Biochemist: The target is a DUF177 domain-containing protein from Campylobacterota.

Target sequence: MKIVFDKIGSTAKPFELEVRGIQMAGILQKSGYHRVLLDANVYGQLELDCDRCGVTYTSPADYALKLTLSDMFSEDKDDLDIIEFLDGVIDLTYILESEINALKESYHYCSKCDDSDEDFEIEY

Starting nanobody sequence: DVQLVESGGGLVQPGGSLRLSCAASGFTSSIPRMGWFRQAPGKEREFIGAIFVKYGVAWYAYSEKGRFTISRDNSKNTLYLQMNSLRPEDTAVYYCAAATQEHMFLTNIAYWGQGTLVTVSS

This is the structural model for those sequences.
């Protein structure tokens, strides 16, 4: 899903999309000079493969996502949460795919494999 | 104390329409998310849709596209669910819900209504 940056005004523009069972829904709104606010929730069941036994399992996602989007490069940023779309086109599918990939990096084992095999998981 | 009271449930024929209301009271702070859930006999409670109260924007479970509309009347503190083209599988108890936090809405509901029964049958 792609939205032209210049079409985003001061009135909150709704959006919704789904990628691989994960939904992102919220608004886009002009927030300043060459700035657009993305304010959304990410929700769904993330499909994972256990790194040990290969069983497909699910883990829930339910969190808020707030980002600043820009169609300009800025060297004077104080905030590392800015995403740049220098061609003037916001790619919401890219944003959601990036979130899904980040979530998947935090999961390695299904509950059976995680509980039964690691003597070091509770050593504190 | 927040109270949520649903109304407008009842018996309706397939293809019919129904509007549910959720009267909300007792708010001492802003409620960032409100929404609707339902529970059919023998099934888990499932999400229908929610409203981002700050923006007045609704969003829906992917499976519910096009038949249901969520709206809110800020002056009456009332959330609505408009249901169209109803089917027998829509038969369920419908619940209004509110969350006090933005970041964990759908898995951490702070307040539930008592529910209102919708029966769709010929």
């Amino acid at each position: 899903m792609k939205i032209v940056f210049d079409k985003i005004g001061s009135t909150a523009k709704p959006f919704e999309l789904e990628v691989r069972g994960i939904q992102m829904a919220g608004i886009l709104q002009k927030s300043g000079y060459h700035r657009v606010l993305l304010d959304a929730n990410v929700y769904g069941q993330l499909e994972l493969d256990c790194d040990r036994c290969g069983v497909t399992y699910t883990s829930p996602a339910d969190y808020a996502l707030k980002l600043t989007l820009s169609d300009m490069f800025s060297e004077d940023k104080d905030d590392l949460d800015i995403i740049e779309f220098l061609d003037g086109v916001i790619d919401l599918t890219y944003i959601l795919e990036s979130e899904i990939n980040a979530l998947k990096e935090s999961y390695h084992y299904c509950s059976k494999c995680d509980d039964s095999d690691e003597d070091f998981e509770i050593e504190y | 104390d927040v109270q949520l009271v649903e109304s407008g449930g009842g018996l309706v024929q397939p293809g019919g329409s129904l509007r549910l209301s959720c009267a909300a009271s007792g708010f001492t702070s802003s409620i960032p998310r409100m929404g609707w859930f339902r529970q059919a006999p023998g099934k888990e409670r499932e999400f229908i849709g929610a409203i981002f109260v700050k923006y007045g924007v609704a969003w829906y479970a992917y499976s519910e596209k096009g038949r249901f509309t969520i709206s809110r009347d800020n002056s009456k503190n009332t959330l609505y669910l408009q249901m169209n083209s109803l089917r027998p599988e829509d038969t369920a108890v419908y619940y209004c819900a509110a969350a006090t936090q933005e970041h964990m809405f759908l898995t951490n509901i702070a307040y539930w209504g008592q529910g209102t029964l919708v029966t769709v049958s010929s």

Structural biologist: All the structures and binding outcomes here are computed predictions, not laboratory measurements.

Biochemist: With the starting nanobody as our reference, what comes of swapping its Arg33 to Ser, Glu102 to Gln and Met104 to His?

Structural biologist: Arg33, in CDR1, hydrogen-bonds to target Asn41. In CDR3, Glu102 makes a backbone hydrogen bond to that asparagine and a salt bridge with target Lys66, though it lies near the like-charged target Asp39. Met104 only grazes target Asp62. The variant is predicted to weaken binding, and it has no reliable pose. Losing the arginine's bond or the salt bridge could be responsible, but the swaps cannot be separated.

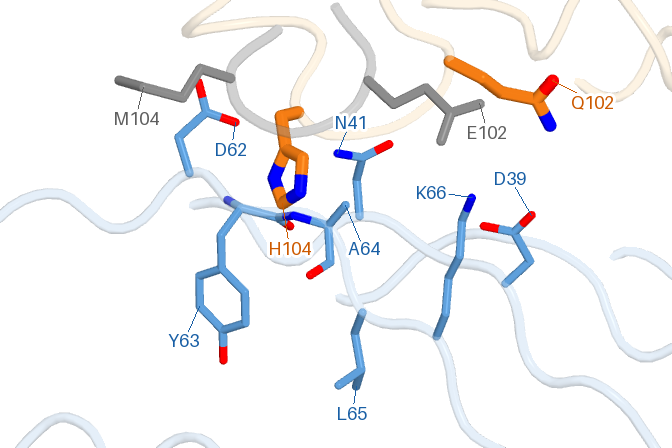
Met104 to His and Glu102 to Gln on the reference pose near target Asp39, Asn41, Asp62 and Lys66, with old side chains gray, new ones orange and target residues blue. In every panel, a dashed line is a polar contact in that particular model; the text goes by what most predictions agree on, which may be fewer bonds.

Biochemist: What about binder His103 to Gly alone?

Structural biologist: This CDR3 histidine just brushes target Asp62, Tyr63 and Ala64. The swap is predicted to be harmful, leaving the nanobody's placement uncertain. Such light contacts don't explain that, though glycine may loosen this version of the loop.

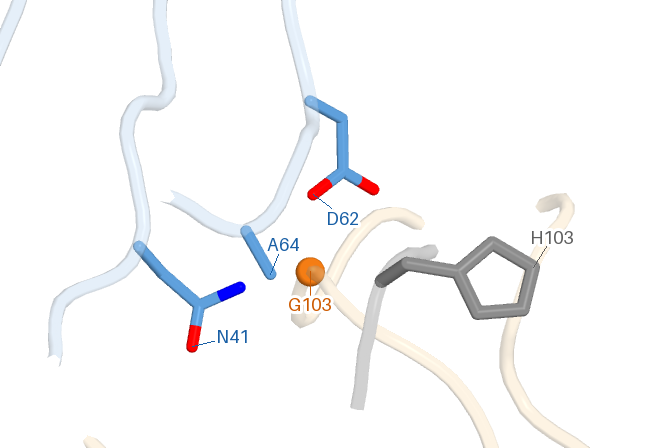
His103 to Gly, laid onto the reference pose beside target Asn41, Asp62 and Ala64.

Biochemist: And changing the binder's Phe52 to Ile and Leu106 to Pro?

Structural biologist: Phe52, in CDR2, rests against target Ala25, Gly26, Ala40 and Asn41. Leu106, in CDR3, lies against target Tyr43 and makes a backbone hydrogen bond to target Asp62. The pair is predicted to strengthen binding greatly, and this variant becomes the reference.

Ile52 sits on target Ala40, while Pro106 has no lasting contact. Binder Val57 now meets target Ala25, binder His103 settles against target Asp62, and binder Glu102 is no longer close to target Asp39. A smaller residue at 52 may let the nanobody seat better on the target's strands, or proline may reshape CDR3, so neither gets sole credit.

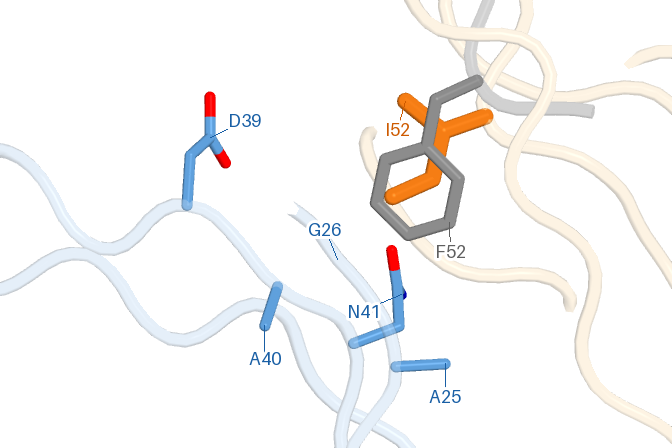
Phe52 to Ile among target Ala25, Gly26, Ala40 and Asn41.

Biochemist: How does binder Tyr55 to Trp fare?

Structural biologist: Tyr55, in CDR2, contacts target Ala12, Ile27 and Asp39. Tryptophan is predicted to be helpful and is carried forward. It keeps those contacts and adds a hydrogen bond to target Asp39, while binder Tyr62 comes against target Glu18. The indole probably suits this mixed patch, offering a broad face to the nonpolar residues and an NH to the carboxylate.

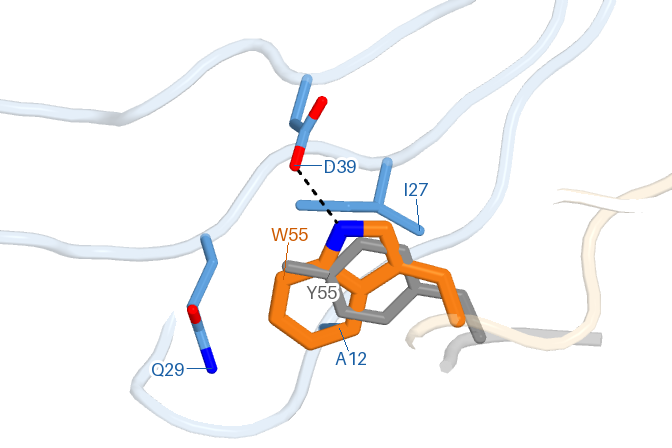
Tyr55 to Trp beside target Ala12, Ile27 and Asp39.

Biochemist: Suppose the binder takes Trp55 to Arg, His103 to Asn and Phe105 to Ile.

Structural biologist: Trp55 covers the patch just described, and His103 leans on target Asp62. Phe105, in CDR3, touches target Pro60 and has a backbone hydrogen bond to target Asp62. Together the swaps are predicted to weaken binding sharply, and no dependable pose emerges. Arginine could in principle pair with target Asp39, but it is probably a poor substitute for the indole's flat surface. The CDR3 swaps may also contribute.

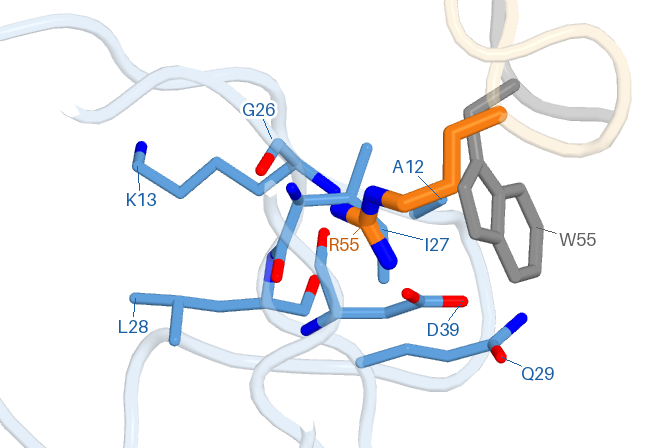
Trp55 to Arg, overlaid on the reference pose near target Ala12, Ile27 and Asp39.

Biochemist: What do Arg33 to Leu and Val57 to Tyr do to the binder?

Structural biologist: Arg33 lies along target Asn41 and hydrogen-bonds to it, while Val57, in CDR2, fits against target Ala25 and Gly26. This variant is predicted to be very harmful, with no settled position on the target. Leucine's side chain cannot hydrogen-bond, and tyrosine may be too bulky where such small target residues invite a close approach.

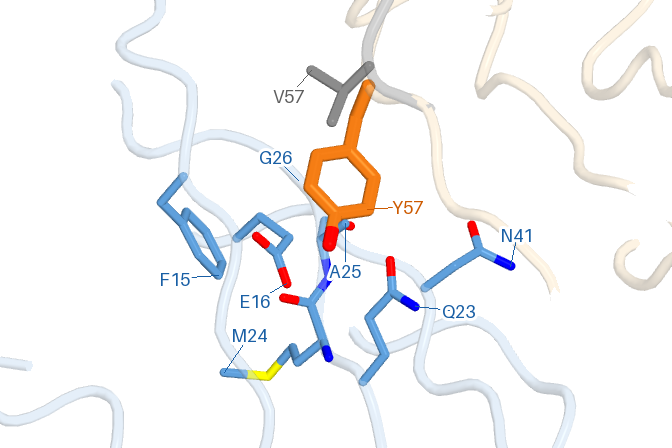
Val57 to Tyr, placed on the reference pose by target Ala25 and Gly26.

Biochemist: And binder Met104 to Gly by itself?

Structural biologist: In the reference, Met104 makes a backbone hydrogen bond to target Asp62. Removing its side chain is predicted to weaken binding severely, and the pose becomes uncertain. Glycine could make the same bond, so I suspect a change in this loop's shape or flexibility.

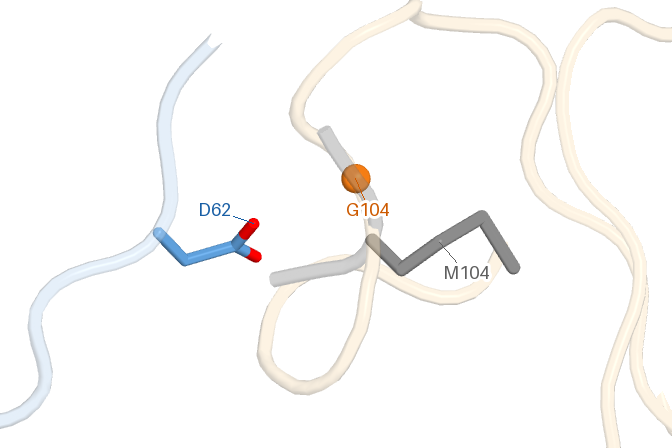
Met104 to Gly next to target Asp62.

Biochemist: What happens with Trp59 to Leu and Phe105 to Arg in the binder?

Structural biologist: Trp59, in CDR2, spans target Asn41 and Tyr43. Phe105 has its contact with target Pro60 and its backbone bond to target Asp62. Replacing both is predicted to be strongly harmful. There is no trustworthy pose to inspect, but the lost aromatic surface at either site is a plausible cause.

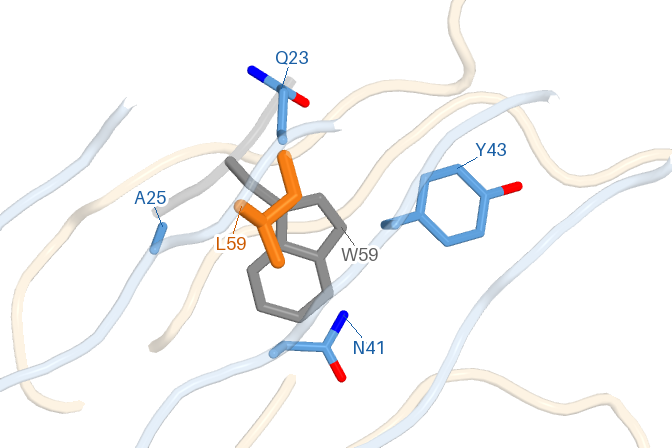
Trp59 to Leu near target Ala25, Asn41 and Tyr43.

Biochemist: How about combining binder His103 to Gly, Met104 to Gly and Pro106 to Leu?

Structural biologist: His103 rests on target Asp62, Met104 has its backbone bond to the same residue, and Pro106 makes no consistent contact. The combination is predicted to strengthen binding, so it becomes the reference.

Gly103 forms a backbone hydrogen bond to target Asn41, and Gly104 skims the surface. Leu106 lies against target Asp62 and makes a backbone bond to it. Binder Glu102 gives up its bond to target Asn41 and its contact with target Ala64, and binder Tyr62 leaves target Glu18. Each glycine alone is predicted to be harmful in an earlier reference, so context matters. Perhaps adjacent glycines, with proline's constraint lifted, let the loop follow a different path.

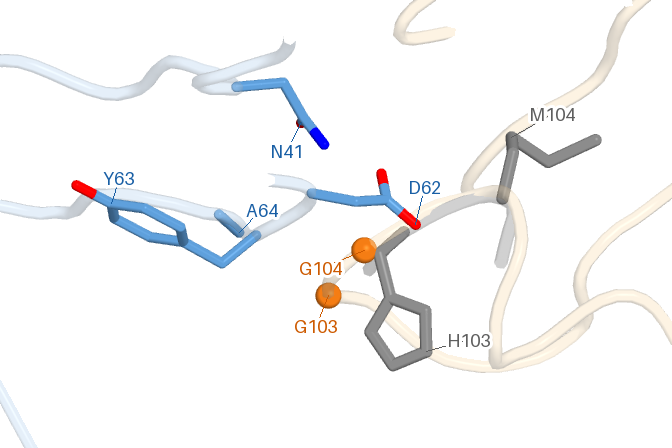
His103 to Gly and Met104 to Gly alongside target Asn41, Asp62, Tyr63 and Ala64.

Biochemist: What follows from binder Arg33 to Ile, Val57 to Met and Phe105 to His?

Structural biologist: Arg33 holds target Asn41, Val57 sits over target Ala25 and Gly26, and Phe105 has its backbone bond to target Asp62. These swaps are predicted to weaken binding greatly, and the nanobody docks differently. Ile33 meets target Glu16, Met57 touches target Ala25 and Tyr43, and His105 contacts target Met1 and hydrogen-bonds to target Glu16. The new contacts apparently fail to make up for the original arrangement.

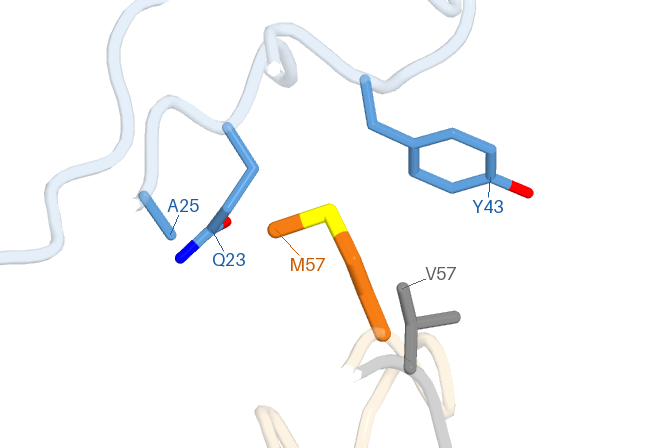
Val57 to Met near target Gln23, Ala25 and Tyr43, with the reference binder laid onto the variant's pose.

Biochemist: And binder Ile52 to Val?

Structural biologist: Ile52 nestles against target Ala40 and Asn41. Trimming it by one carbon is predicted to be very harmful. Valine hardly reaches target Asn41, binder Arg33 stops pressing against that residue, and binder Trp55 loses its hydrogen bond to target Asp39. Isoleucine seems to fill a space in a way that also keeps its neighbors seated.

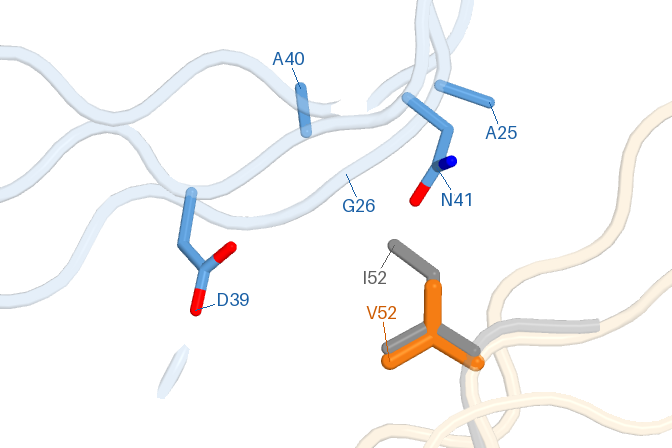
Ile52 to Val beside target Asp39, Ala40 and Asn41.

Biochemist: What if the binder has Phe105 to Asn and Leu106 to Arg?

Structural biologist: Both original residues make backbone hydrogen bonds to target Asp62, and Leu106 also rests against it. The variant is predicted to weaken binding substantially and cannot be placed with confidence. A positive charge near an aspartate might look attractive, but the hydrophobic side chains may help hold this backbone in its bonding position.

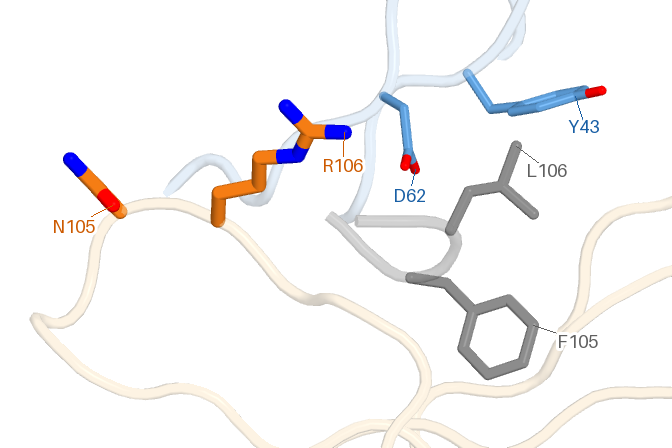
Leu106 to Arg and Phe105 to Asn on the reference pose, with target Tyr43 and Asp62.

Biochemist: How does the binder respond to Trp55 to Arg with Val57 to Tyr?

Structural biologist: Trp55 covers target Ala12 and Ile27 and bonds to target Asp39, while Val57 contacts target Ala25 and Gly26. This pairing is predicted to be highly harmful, and it yields no clear pose. Lost ring packing and crowding are both reasonable guesses, though neither swap appears on its own.

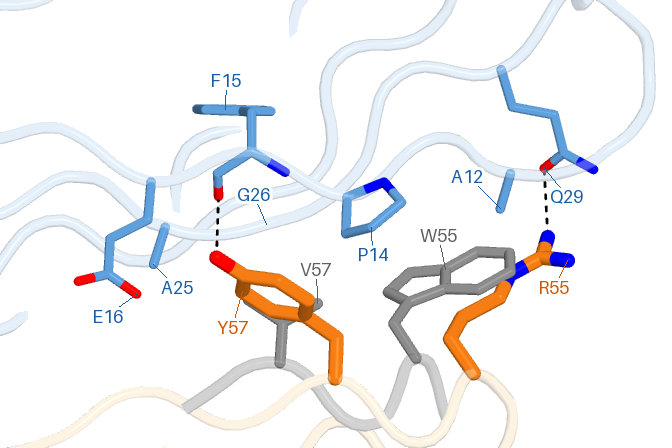
Val57 to Tyr and Trp55 to Arg near target Ala12, Pro14, Ala25 and Gly26.

Biochemist: What about binder Thr107 to Asn?

Structural biologist: Thr107, in CDR3, has a backbone hydrogen bond to target Asp62. The swap is predicted to be harmless, but it offers no clear gain, so the reference keeps threonine. Asn107 only brushes the aspartate. That bond looks dispensable, possibly because binder Phe105 and Leu106 still secure the loop.

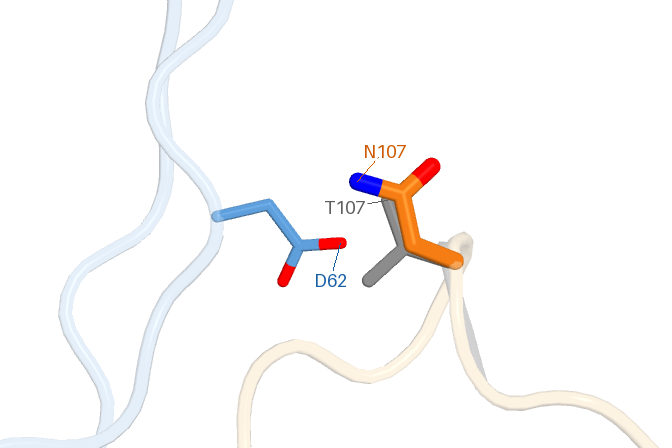
Thr107 to Asn next to target Asp62.

Biochemist: And the binder's Val57 to Phe with Trp59 to Gln?

Structural biologist: Val57 lies on target Ala25 and Gly26, and Trp59 on target Asn41 and Tyr43. The two swaps are predicted to weaken binding by a wide margin, with no convincing pose. Phenylalanine may hold the surfaces apart, while glutamine would cover less of the target than tryptophan does.

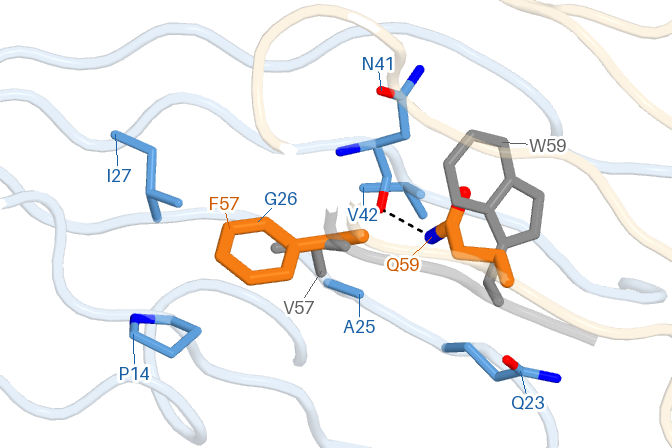
Val57 to Phe and Trp59 to Gln by target Ala25, Gly26 and Asn41.

Biochemist: What comes of binder Gly104 to Asp, Leu106 to Ile and Thr107 to Ser?

Structural biologist: Gly104 lightly touches target Asn41, Asp62, Tyr63 and Ala64, while Leu106 and Thr107 make backbone bonds to target Asp62. The set is predicted to be very harmful. Asp104 presses on target Asp62 and Tyr63 and hydrogen-bonds to the backbone of target Ala64. Ile106 keeps leucine's contacts, but Ser107 has no stable contact, and binder Gly103 loses its bond to target Asn41. Placing one carboxylate against another may cost more than the added contacts return.

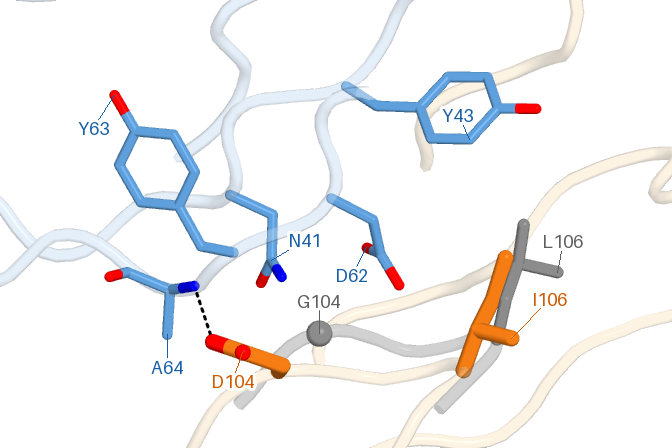
Gly104 to Asp and Leu106 to Ile among target Asn41, Asp62, Tyr63 and Ala64.

Biochemist: How about Arg33 to Gln and Val57 to Asn in the binder?

Structural biologist: Arg33 lies against target Asn41 and bonds to it, and Val57 covers target Ala25 and Gly26. This variant is predicted to weaken binding greatly, leaving the pose unresolved. Glutamine may lack arginine's reach, and asparagine would bring a polar amide to a largely nonpolar contact.

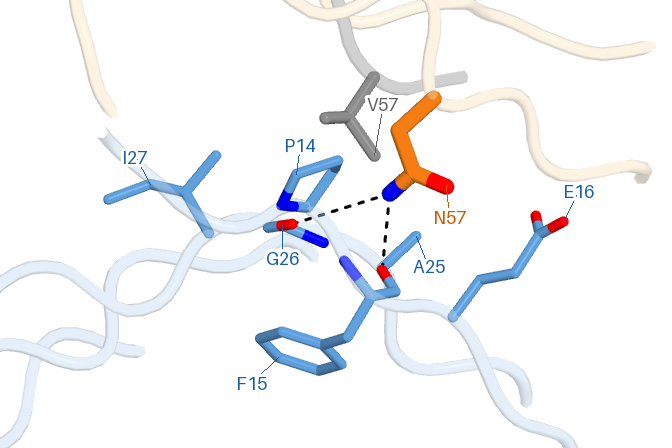
Val57 to Asn beside target Ala25, Gly26 and Ile27.

Biochemist: Which design comes out best overall?

Structural biologist: The reference carrying Phe52 to Ile, Tyr55 to Trp, His103 to Gly and Met104 to Gly, with binder position 106 back at its starting leucine. It is predicted to bind far better than the start, and its interface is modelled with confidence.

Its sequence: DVQLVESGGGLVQPGGSLRLSCAASGFTSSIPRMGWFRQAPGKEREFIGAIIVKWGVAWYAYSEKGRFTISRDNSKNTLYLQMNSLRPEDTAVYYCAAATQEGGFLTNIAYWGQGTLVTVSS

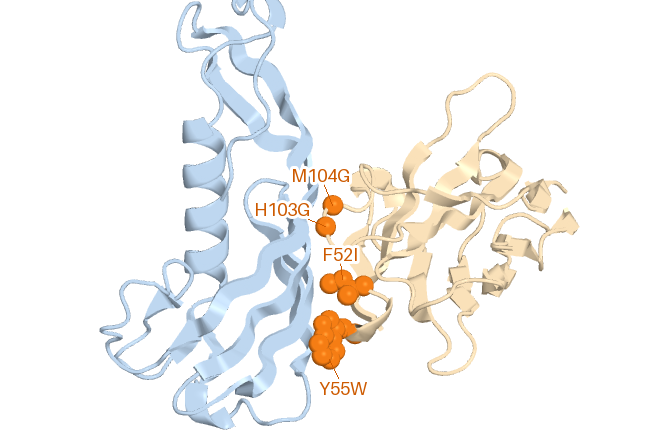
The whole final complex, with the target pale blue, the binder pale orange and side chains that differ from the start as orange spheres.

Biochemist: So what does this target want from a binder?

Structural biologist: The predictions favor a closely fitted, hydrophobic CDR2 across the target's strands. That means isoleucine at binder position 52 against target Ala40 and Asn41, and tryptophan at 55 covering target Ala12 and Ile27 while bonding to target Asp39. Single swaps support both. Combined swaps suggest keeping the binder's compact Val57 over target Ala25 and Gly26, its broad Trp59 on target Asn41 and Tyr43, and its long hydrogen-bond donor Arg33 at target Asn41. In the framework, binder Phe47 contacts target Tyr43, and binder Tyr60 makes a backbone bond to target Gln23.

In CDR3, they favor mainly backbone hydrogen bonds, from binder Gly103 to target Asn41 and from the hydrophobic binder Phe105 and Leu106 to target Asp62, alongside a salt bridge between binder Glu102 and target Lys66. The glycines at binder 103 and 104 are favored together with Leu106, and position 107 tolerates asparagine.

The predictions argue against shortening binder Ile52 or introducing either glycine alone. Less certainly, since those swaps come in groups, they disfavor bulky or polar residues at binder 57, replacing Arg33 or the aromatics at 55, 59 and 105, and putting an acid at 104 beside target Asp62.